How do you grip a surface where exposed backbone and small alanines lie among scattered charges of both signs? That is the problem posed by a helix and its neighboring loops on 50S ribosomal protein L15 from the Terrabacteria group. Nothing here is measured: structures and outcomes alike are computed predictions.

The target sequence: MVNVADLAEKFPNGGTATVADIVAAGLVRKNQPVKVLGNGDLSVKLDVTANKFSKSAAEKIQAAGGSTTEA

The starting minibinder, of 88 residues: SGDDEDDPDLQPKNFPPEALALKKDPNGKTAKNAAKKMKALGASPSAIKNMLRLYKKYRKDPKKLKMVVRIAAIIIKVAKKKLAAAQQ

In silico complex, binder last:
């Protein structure tokens, strides 16, 4: 599982974070489902693709100007 | 697990009045007021655009509108926090 705080740390300049990007950043093992949770804060625009998002994660990503896509 | 923790800043009693007002006015005036507040706080244009898009989409759906209120509250909280950090 990945929290929005982890995304903010690993993608500090924002942009796009795909499942492959999240795996490459070391946040999950490859071939494992990616679920994004809403713990922490995110203030950069990130377009995030993951298998699942919690309600608070989707809200925080959208509040930062980004987007969520379920793969 | 699906741990959506109770963030104290996301409790409805702590929402700014501009976010809470979104539930009261179906004609969009409250959304314009919230966007004006967000701009004044330095919130990103993308964040404001997302809030306005979601408000327009869900303004007649009370359950989904609660999500838009939460998003507006987060935008204002983050903008205020960034301003406070920039003063340090």
């Amino acid at each position: 599982m990945v929290n929005v705080a982890d995304l903010a740390e690993k993608f500090p300049n924002g942009g796009t974070a795909t499942v492959a990007d999240i795996v490459a950043a070391g946040l999950v093992r490859k071939n494992q489902p990616v679920k994004v949770l809403g713990n922490g804060d995110l203030s950069v625009k990130l377009d995030v693709t993951a298998n699942k998002f919690s309600k608070s994660a989707a809200e925080k990503i959208q509040a930062a100007g980004g987007s969520t896509t379920e793969a | 697990s699906g741990d959506d923790e109770d963030d104290p800043d996301l409790q409805p009693k702590n929402f700014p009045p501009e976010a809470l007002a979104l539930k009261k006015d179906p004609n969009g005036k409250t959304a314009k007021n919230a966007a004006k507040k967000m701009k004044a706080l330095g919130a990103s244009p993308s964040a404001i655009k997302n809030m306005l898009r979601l408000y327009k989409k869900y303004r007649k759906d009370p359950k989904k509108l609660k999500m838009v209120v939460r998003i507006a509250a987060i935008i204002i909280k983050v903008a205020k926090k960034k301003l406070a950090a920039a003063q340090q």

Residues belong to the binder unless marked as the target's. At the outset, the binder's fourth helix lies across target E59, K60 and A63, its third helix meets the backbone around target G65, and its acidic N-terminal loop reaches target S54, S56 and K60. Each candidate is made from and compared with the working design, the best so far.

Do E5M, L10F, R70D and K81G make the binder less effective in predicted binding? Yes, far less, and no reliable pose emerges. R70D puts an acid where arginine pairs with target E59, and K81G removes the partner of target D41. Either could hurt, but their effects are not separated.

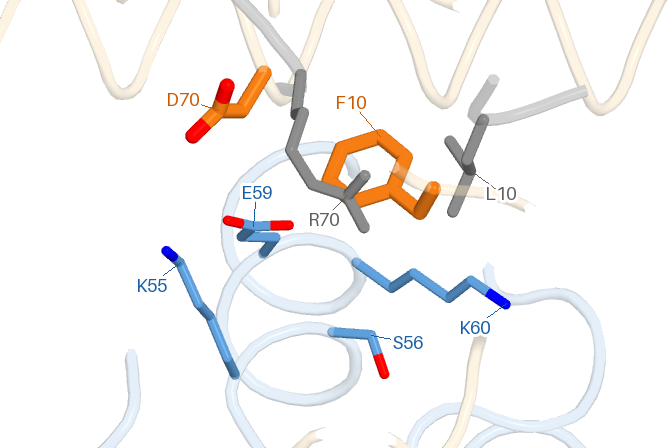
R70D and L10F near target K55, S56, E59 and K60, with old side chains gray, new ones orange and target residues blue. The close-ups each come from a single predicted structure, whose polar contacts are dashed; a bond that most other predictions lack is treated as absent in the text.

Is the binder predicted to bind better with G2A, L10T, S46N and L54F? No, about the same, so the starting design stays. N46 adds contact with target K45, F54 rests against target Q62, and D9 pairs with target K60. However, D4 loses its hydrogen bonds to target S54 and S56, perhaps offsetting those gains.

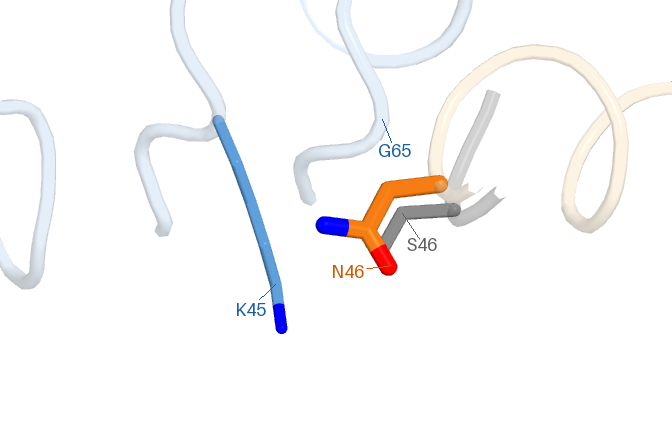
S46N beside target K45 and G65.

Is modelled binding worse or better with N50Q, R70Y and K81L? Far worse, with no dependable placement. Tyrosine and leucine cannot keep the salt bridges to target E59 and D41. Glutamine preserves the amide of N50, but its extra carbon may misalign the hydrogen bonds to the backbone of target Q62, G65 and G66.

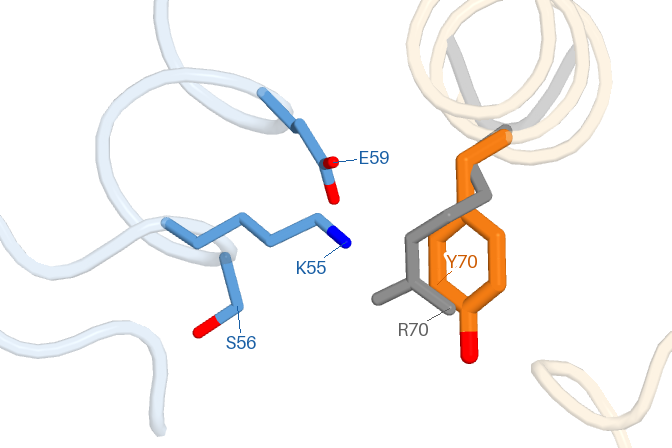
R70Y, overlaid on the earlier pose, near target K55, S56 and E59.

Is a candidate with P16A, S46A, A47S and K82Q expected to gain or lose affinity? To gain it, and this becomes the working design. Where A47 only grazes the target, the S47 hydroxyl hydrogen-bonds to the backbone of target A63 and A64, plausibly because a helix end offers unpaired carbonyls. Q82 turns simple contact with target S43 into a hydrogen bond, A46 eases away from target G65, and position 16 makes no lasting contact. Either new bonding residue could contribute.

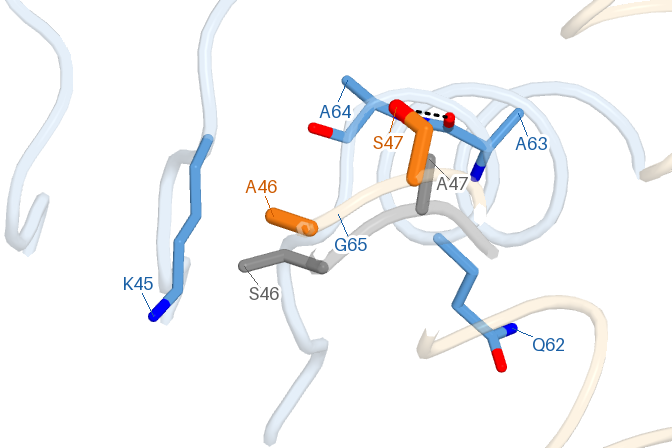
A47S and S46A near target K45, A63, A64 and G65.

Do E5Q, D7W and L10Q weaken predicted binding? Yes, they weaken it. D7 forms a salt bridge with target K60, whereas the uncharged, bulky W7 finds no stable partner. Q5 merely brushes target L37 and Q10 makes no lasting contact, so there seems little to compensate beyond a new hydrogen bond from D6 to target S56.

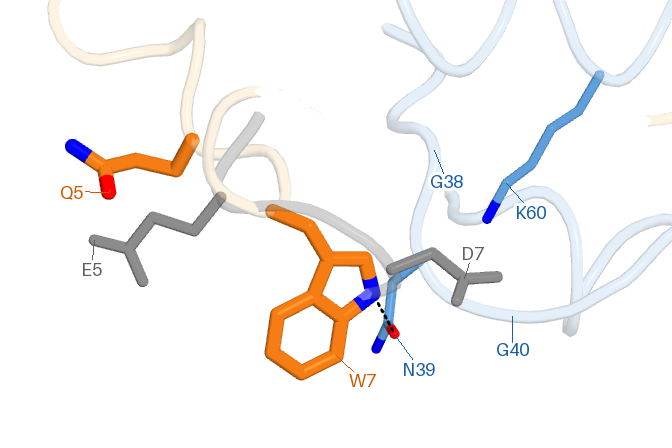
D7W and E5Q near target G38, N39 and K60, with the old binder overlaid on the new pose.

Does modelled binding improve with D6N, K23Y and K66A? Yes, it improves, and all three carry forward. None of the new side chains holds the target, so their contacts do not explain the gain. The pose shifts, however: D7 hydrogen-bonds to target S56 and escapes the like charge of target D41, while D9 settles against target K60, itself approaching that acid.

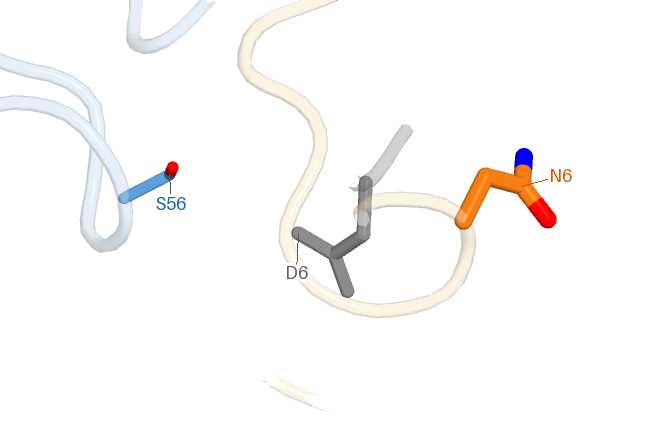
D6N near target S56.

Is predicted binding worse or better with S47P, L54I, R70S and I75V? Much worse, and the pose is uncertain. Proline lacks the hydroxyl that S47 offers the target backbone, serine cannot replace arginine's charge at target E59, and valine has less reach toward target A63. Any of these may matter.

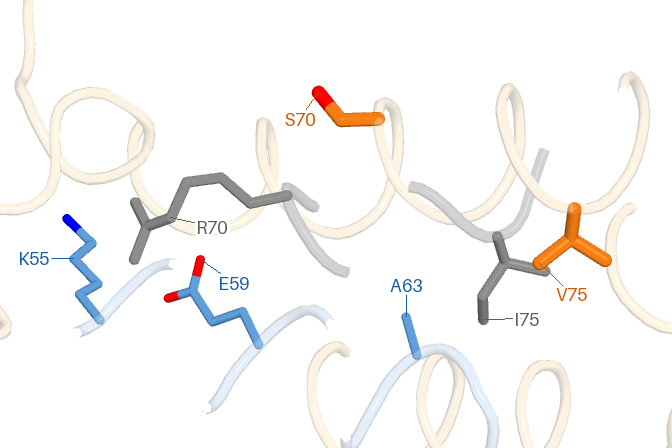
R70S and I75V, overlaid on the earlier pose, near target K55, E59 and A63.

Should we expect S44N, S47D, N50D and R70H to raise or lower affinity? To lower it sharply, with no convincing complex. S47 and N50 can donate hydrogen bonds to target backbone carbonyls, which charged aspartate cannot do. Histidine, shorter than arginine and mostly neutral, is probably also a poor partner for target E59.

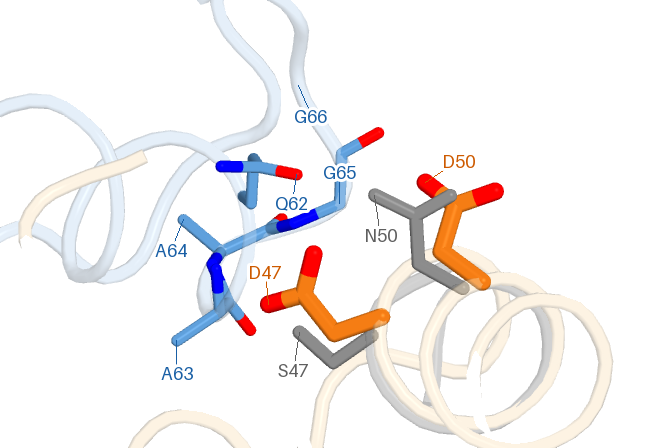
S47D and N50D, overlaid on the earlier pose, along target Q62 to G66.

Do S1K, D9H, A46V and V78R make predicted binding less effective? Yes, far less. R78 gains a salt bridge to target D41 and a hydrogen bond to the backbone of target L42, but K77 loses its own bridge to that acid. H9 gives up the pairing with target K60, while V46 keeps contact with target K45. Arginine may simply displace an existing partner, at a spot where valine already fits against target D41 and S43.

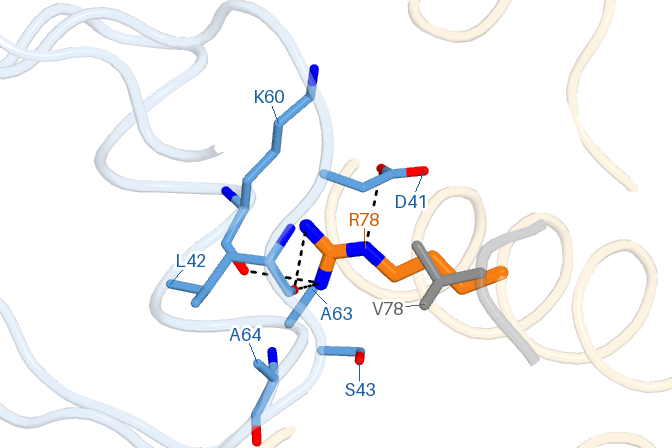
V78R near target D41, L42 and S43.

Is the binder expected to bind better with G2N, D9L, L10I and Q82Y? No, far worse. L9 cannot pair with target K60, and D7 also lets go of target K60 and S56. I10 lies against target K55 instead of target S56, and Y82 touches target S43 without the former hydrogen bond. Nonpolar contact seems a poor exchange for these polar links.

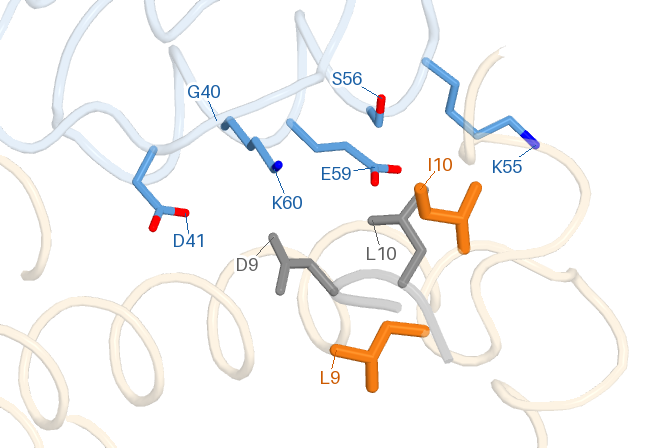
L10I and D9L near target D41, K55, S56 and K60.

Is computed binding worse or better with N6D, A46S and Q82K? Worse. All three restore starting residues. K82 only skims target S43, where Q82 makes a hydrogen bond, and position 46 moves its contact from target K45 to target G65. D6 has no regular partner, yet nearby D7 loses its bond to target S56 and D9 its bridge to target K60, so the cost may be partly indirect.

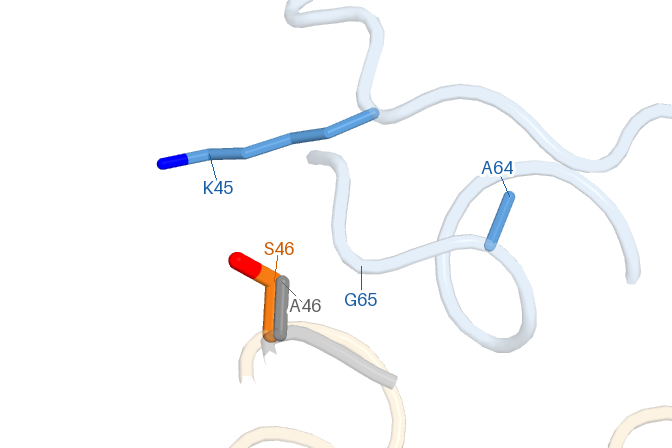
A46S near target K45, A64 and G65.

Is the candidate carrying D7P, K13E, N27S and Q82A predicted to gain or lose affinity? To lose a great deal. P7 abandons target S56 and K60, D9 also releases that lysine, and A82 has no amide to offer target S43. Positions 13 and 27 make no lasting contact either way, which points tentatively to the lost polar links.

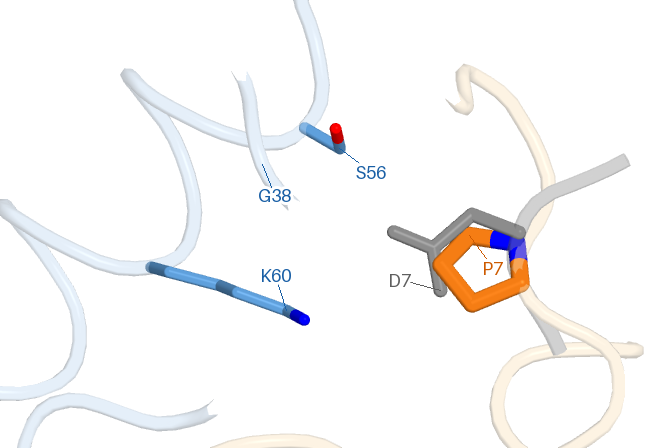
D7P near target G38, S56 and K60.

Do D7N, A16S, N27S and A31V render modelled binding less effective? No, more effective, and this becomes the working design. N7 gives up the salt bridge to target K60 but hydrogen-bonds to the backbone of target G38 and rests against target S56. With D9 already serving that lysine, a neutral amide may suit position 7. The other three mutations lie off the interface, though indirect contributions remain possible.

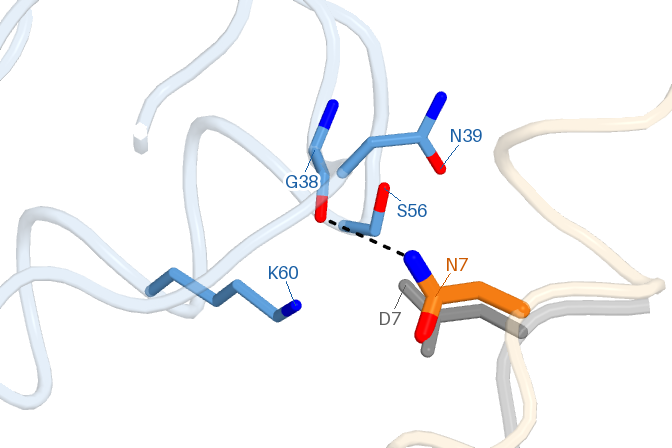
D7N near target G38, N39, S56 and K60.

Does predicted binding improve with D3N, N7L, I71R and I75L? No, it is far worse, and the binder cannot be placed reliably. I71 and I75 cover target A63, a nonpolar spot where charged arginine probably fits badly. Leucine also removes the amide of N7, and D3N alters a residue that hydrogen-bonds to target G38, S54 and S56.

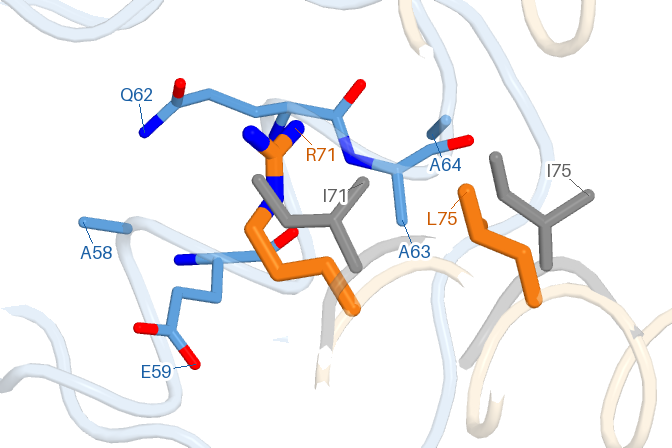
I71R and I75L, overlaid on the earlier pose, near target E59, Q62 and A63.

Is binding expected to be worse or better with L10A, N50G and M67L? Much worse, without a trustworthy pose. Glycine has no side chain to reach the backbone of target Q62 and G66, and may loosen the binder's helix. Alanine offers less surface to target K55 and S56, while leucine reshapes the side chain lying on target E59.

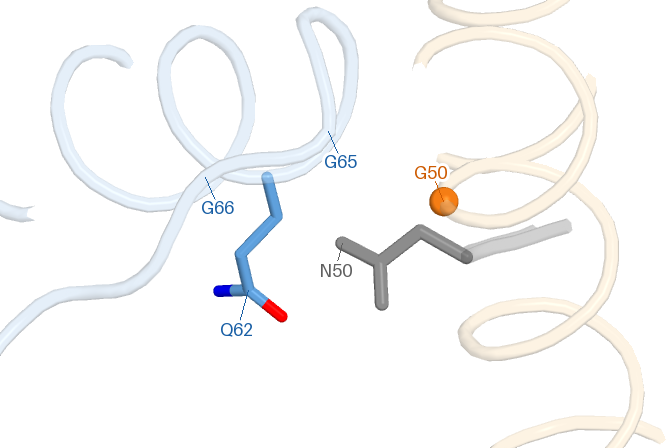
N50G, overlaid on the earlier pose, near target Q62, G65 and G66.

Are D4W, S44F and I75E predicted to raise or lower affinity? To lower it greatly, leaving the docking unresolved. D4 hydrogen-bonds to the backbone of target K55 and S56, at a helix start where an acid is well suited and tryptophan probably is not. I75E brings charge to the methyl of target A63, and F44 may crowd target A64.

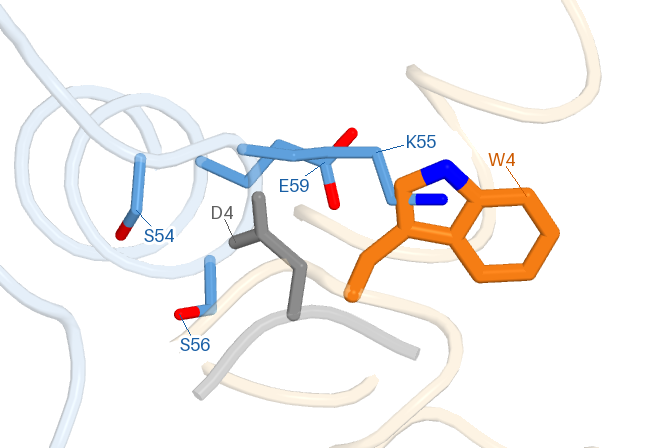
D4W, overlaid on the earlier pose, near target S54, K55 and S56.

Do D4N, N7F and L54I weaken computed binding? Yes, greatly. Even the similarly sized N4 loses its hold on the start of the target helix, hinting that charge matters there. F7 lies against target G38, N39 and S56 but makes no backbone hydrogen bond, and D9 parts from target K60. Added contacts from I54 and N50 to target Q62 apparently cannot compensate.

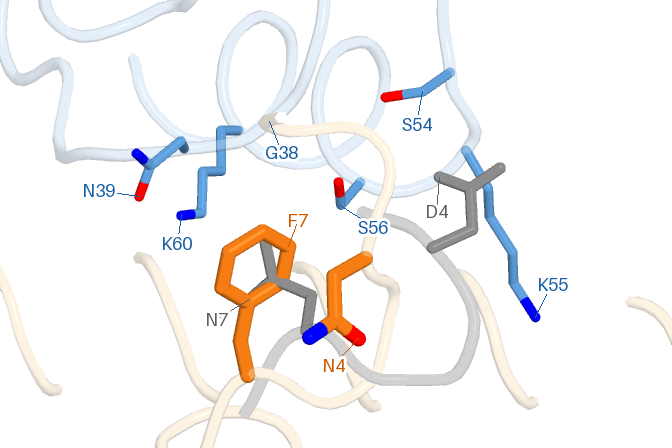
N7F and D4N near target G38, N39, S54, K55 and S56.

Is the binder predicted to bind better with S47P, M67E and R70L? No, far worse. L70 still touches target E59 but cannot pair with its charge, and E67 replaces methionine's contact there with likely repulsion. P47 sits against target A64 and G65 without serine's hydrogen bonds, and N50 loses its bond to target G66.

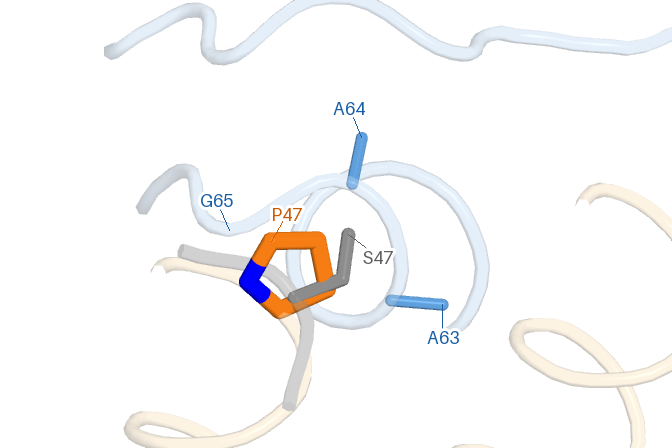
S47P near target A63, A64 and G65.

Is modelled binding worse or better with N50V, R70W, I74F and K81H? Far worse, with no credible pose. Valine removes the amide that binds the target backbone, while tryptophan and histidine are poor substitutes for the cations at target E59 and D41. F74 may also be too bulky for the space isoleucine fills between target E59, K60 and A63.

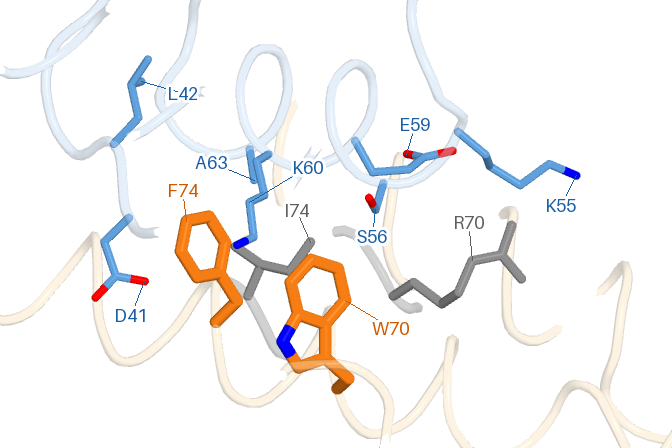
I74F and R70W near target K55, E59, K60 and A63.

The best design overall is therefore the working design that takes on D7N, A16S, N27S and A31V. Relative to the start, it carries D6N, D7N, P16S, K23Y, N27S, A31V, S46A, A47S, K66A and K82Q. It is predicted to bind far better, with a confidently modelled interface.

Its sequence: SGDDENNPDLQPKNFSPEALALYKDPSGKTVKNAAKKMKALGASPASIKNMLRLYKKYRKDPKKLAMVVRIAAIIIKVAKKQLAAAQQ

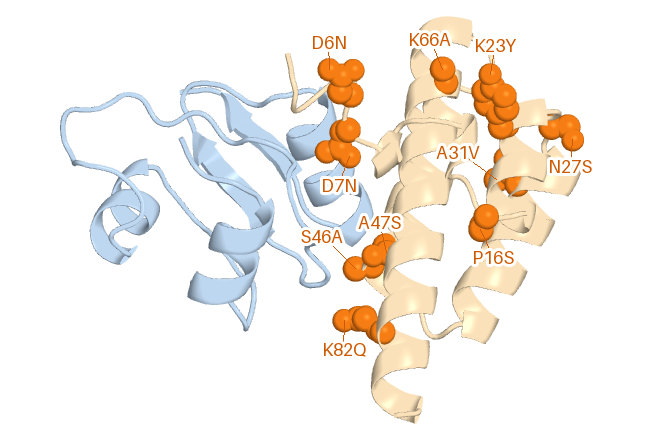
The final complex, with the target pale blue, the binder pale orange and side chains that differ from the start as orange spheres.

What, then, does this target want? The predictions favor a nonpolar center of M67, I71, I74 and I75 along target E59 to A63, with compact polar groups at both ends of that helix. At one end, S47 and N50 hydrogen-bond to exposed backbone. At the other, D3 and D4 engage target S54 to S56, while N7 reaches target G38. Around them, the favored partners are R70 for target E59, D9 for target K60, K77 and K81 for target D41, and V78 and Q82 for target S43.

Because mutations come in groups, each preference is an inference, best supported at positions 50 and 70, where varied replacements all occur in far poorer candidates. The predictions argue against charges over target A63, acids facing target E59 or the helix-end carbonyls, nonpolar residues at positions 4, 7 and 9, and extra packing bought at the price of an existing hydrogen bond or salt bridge.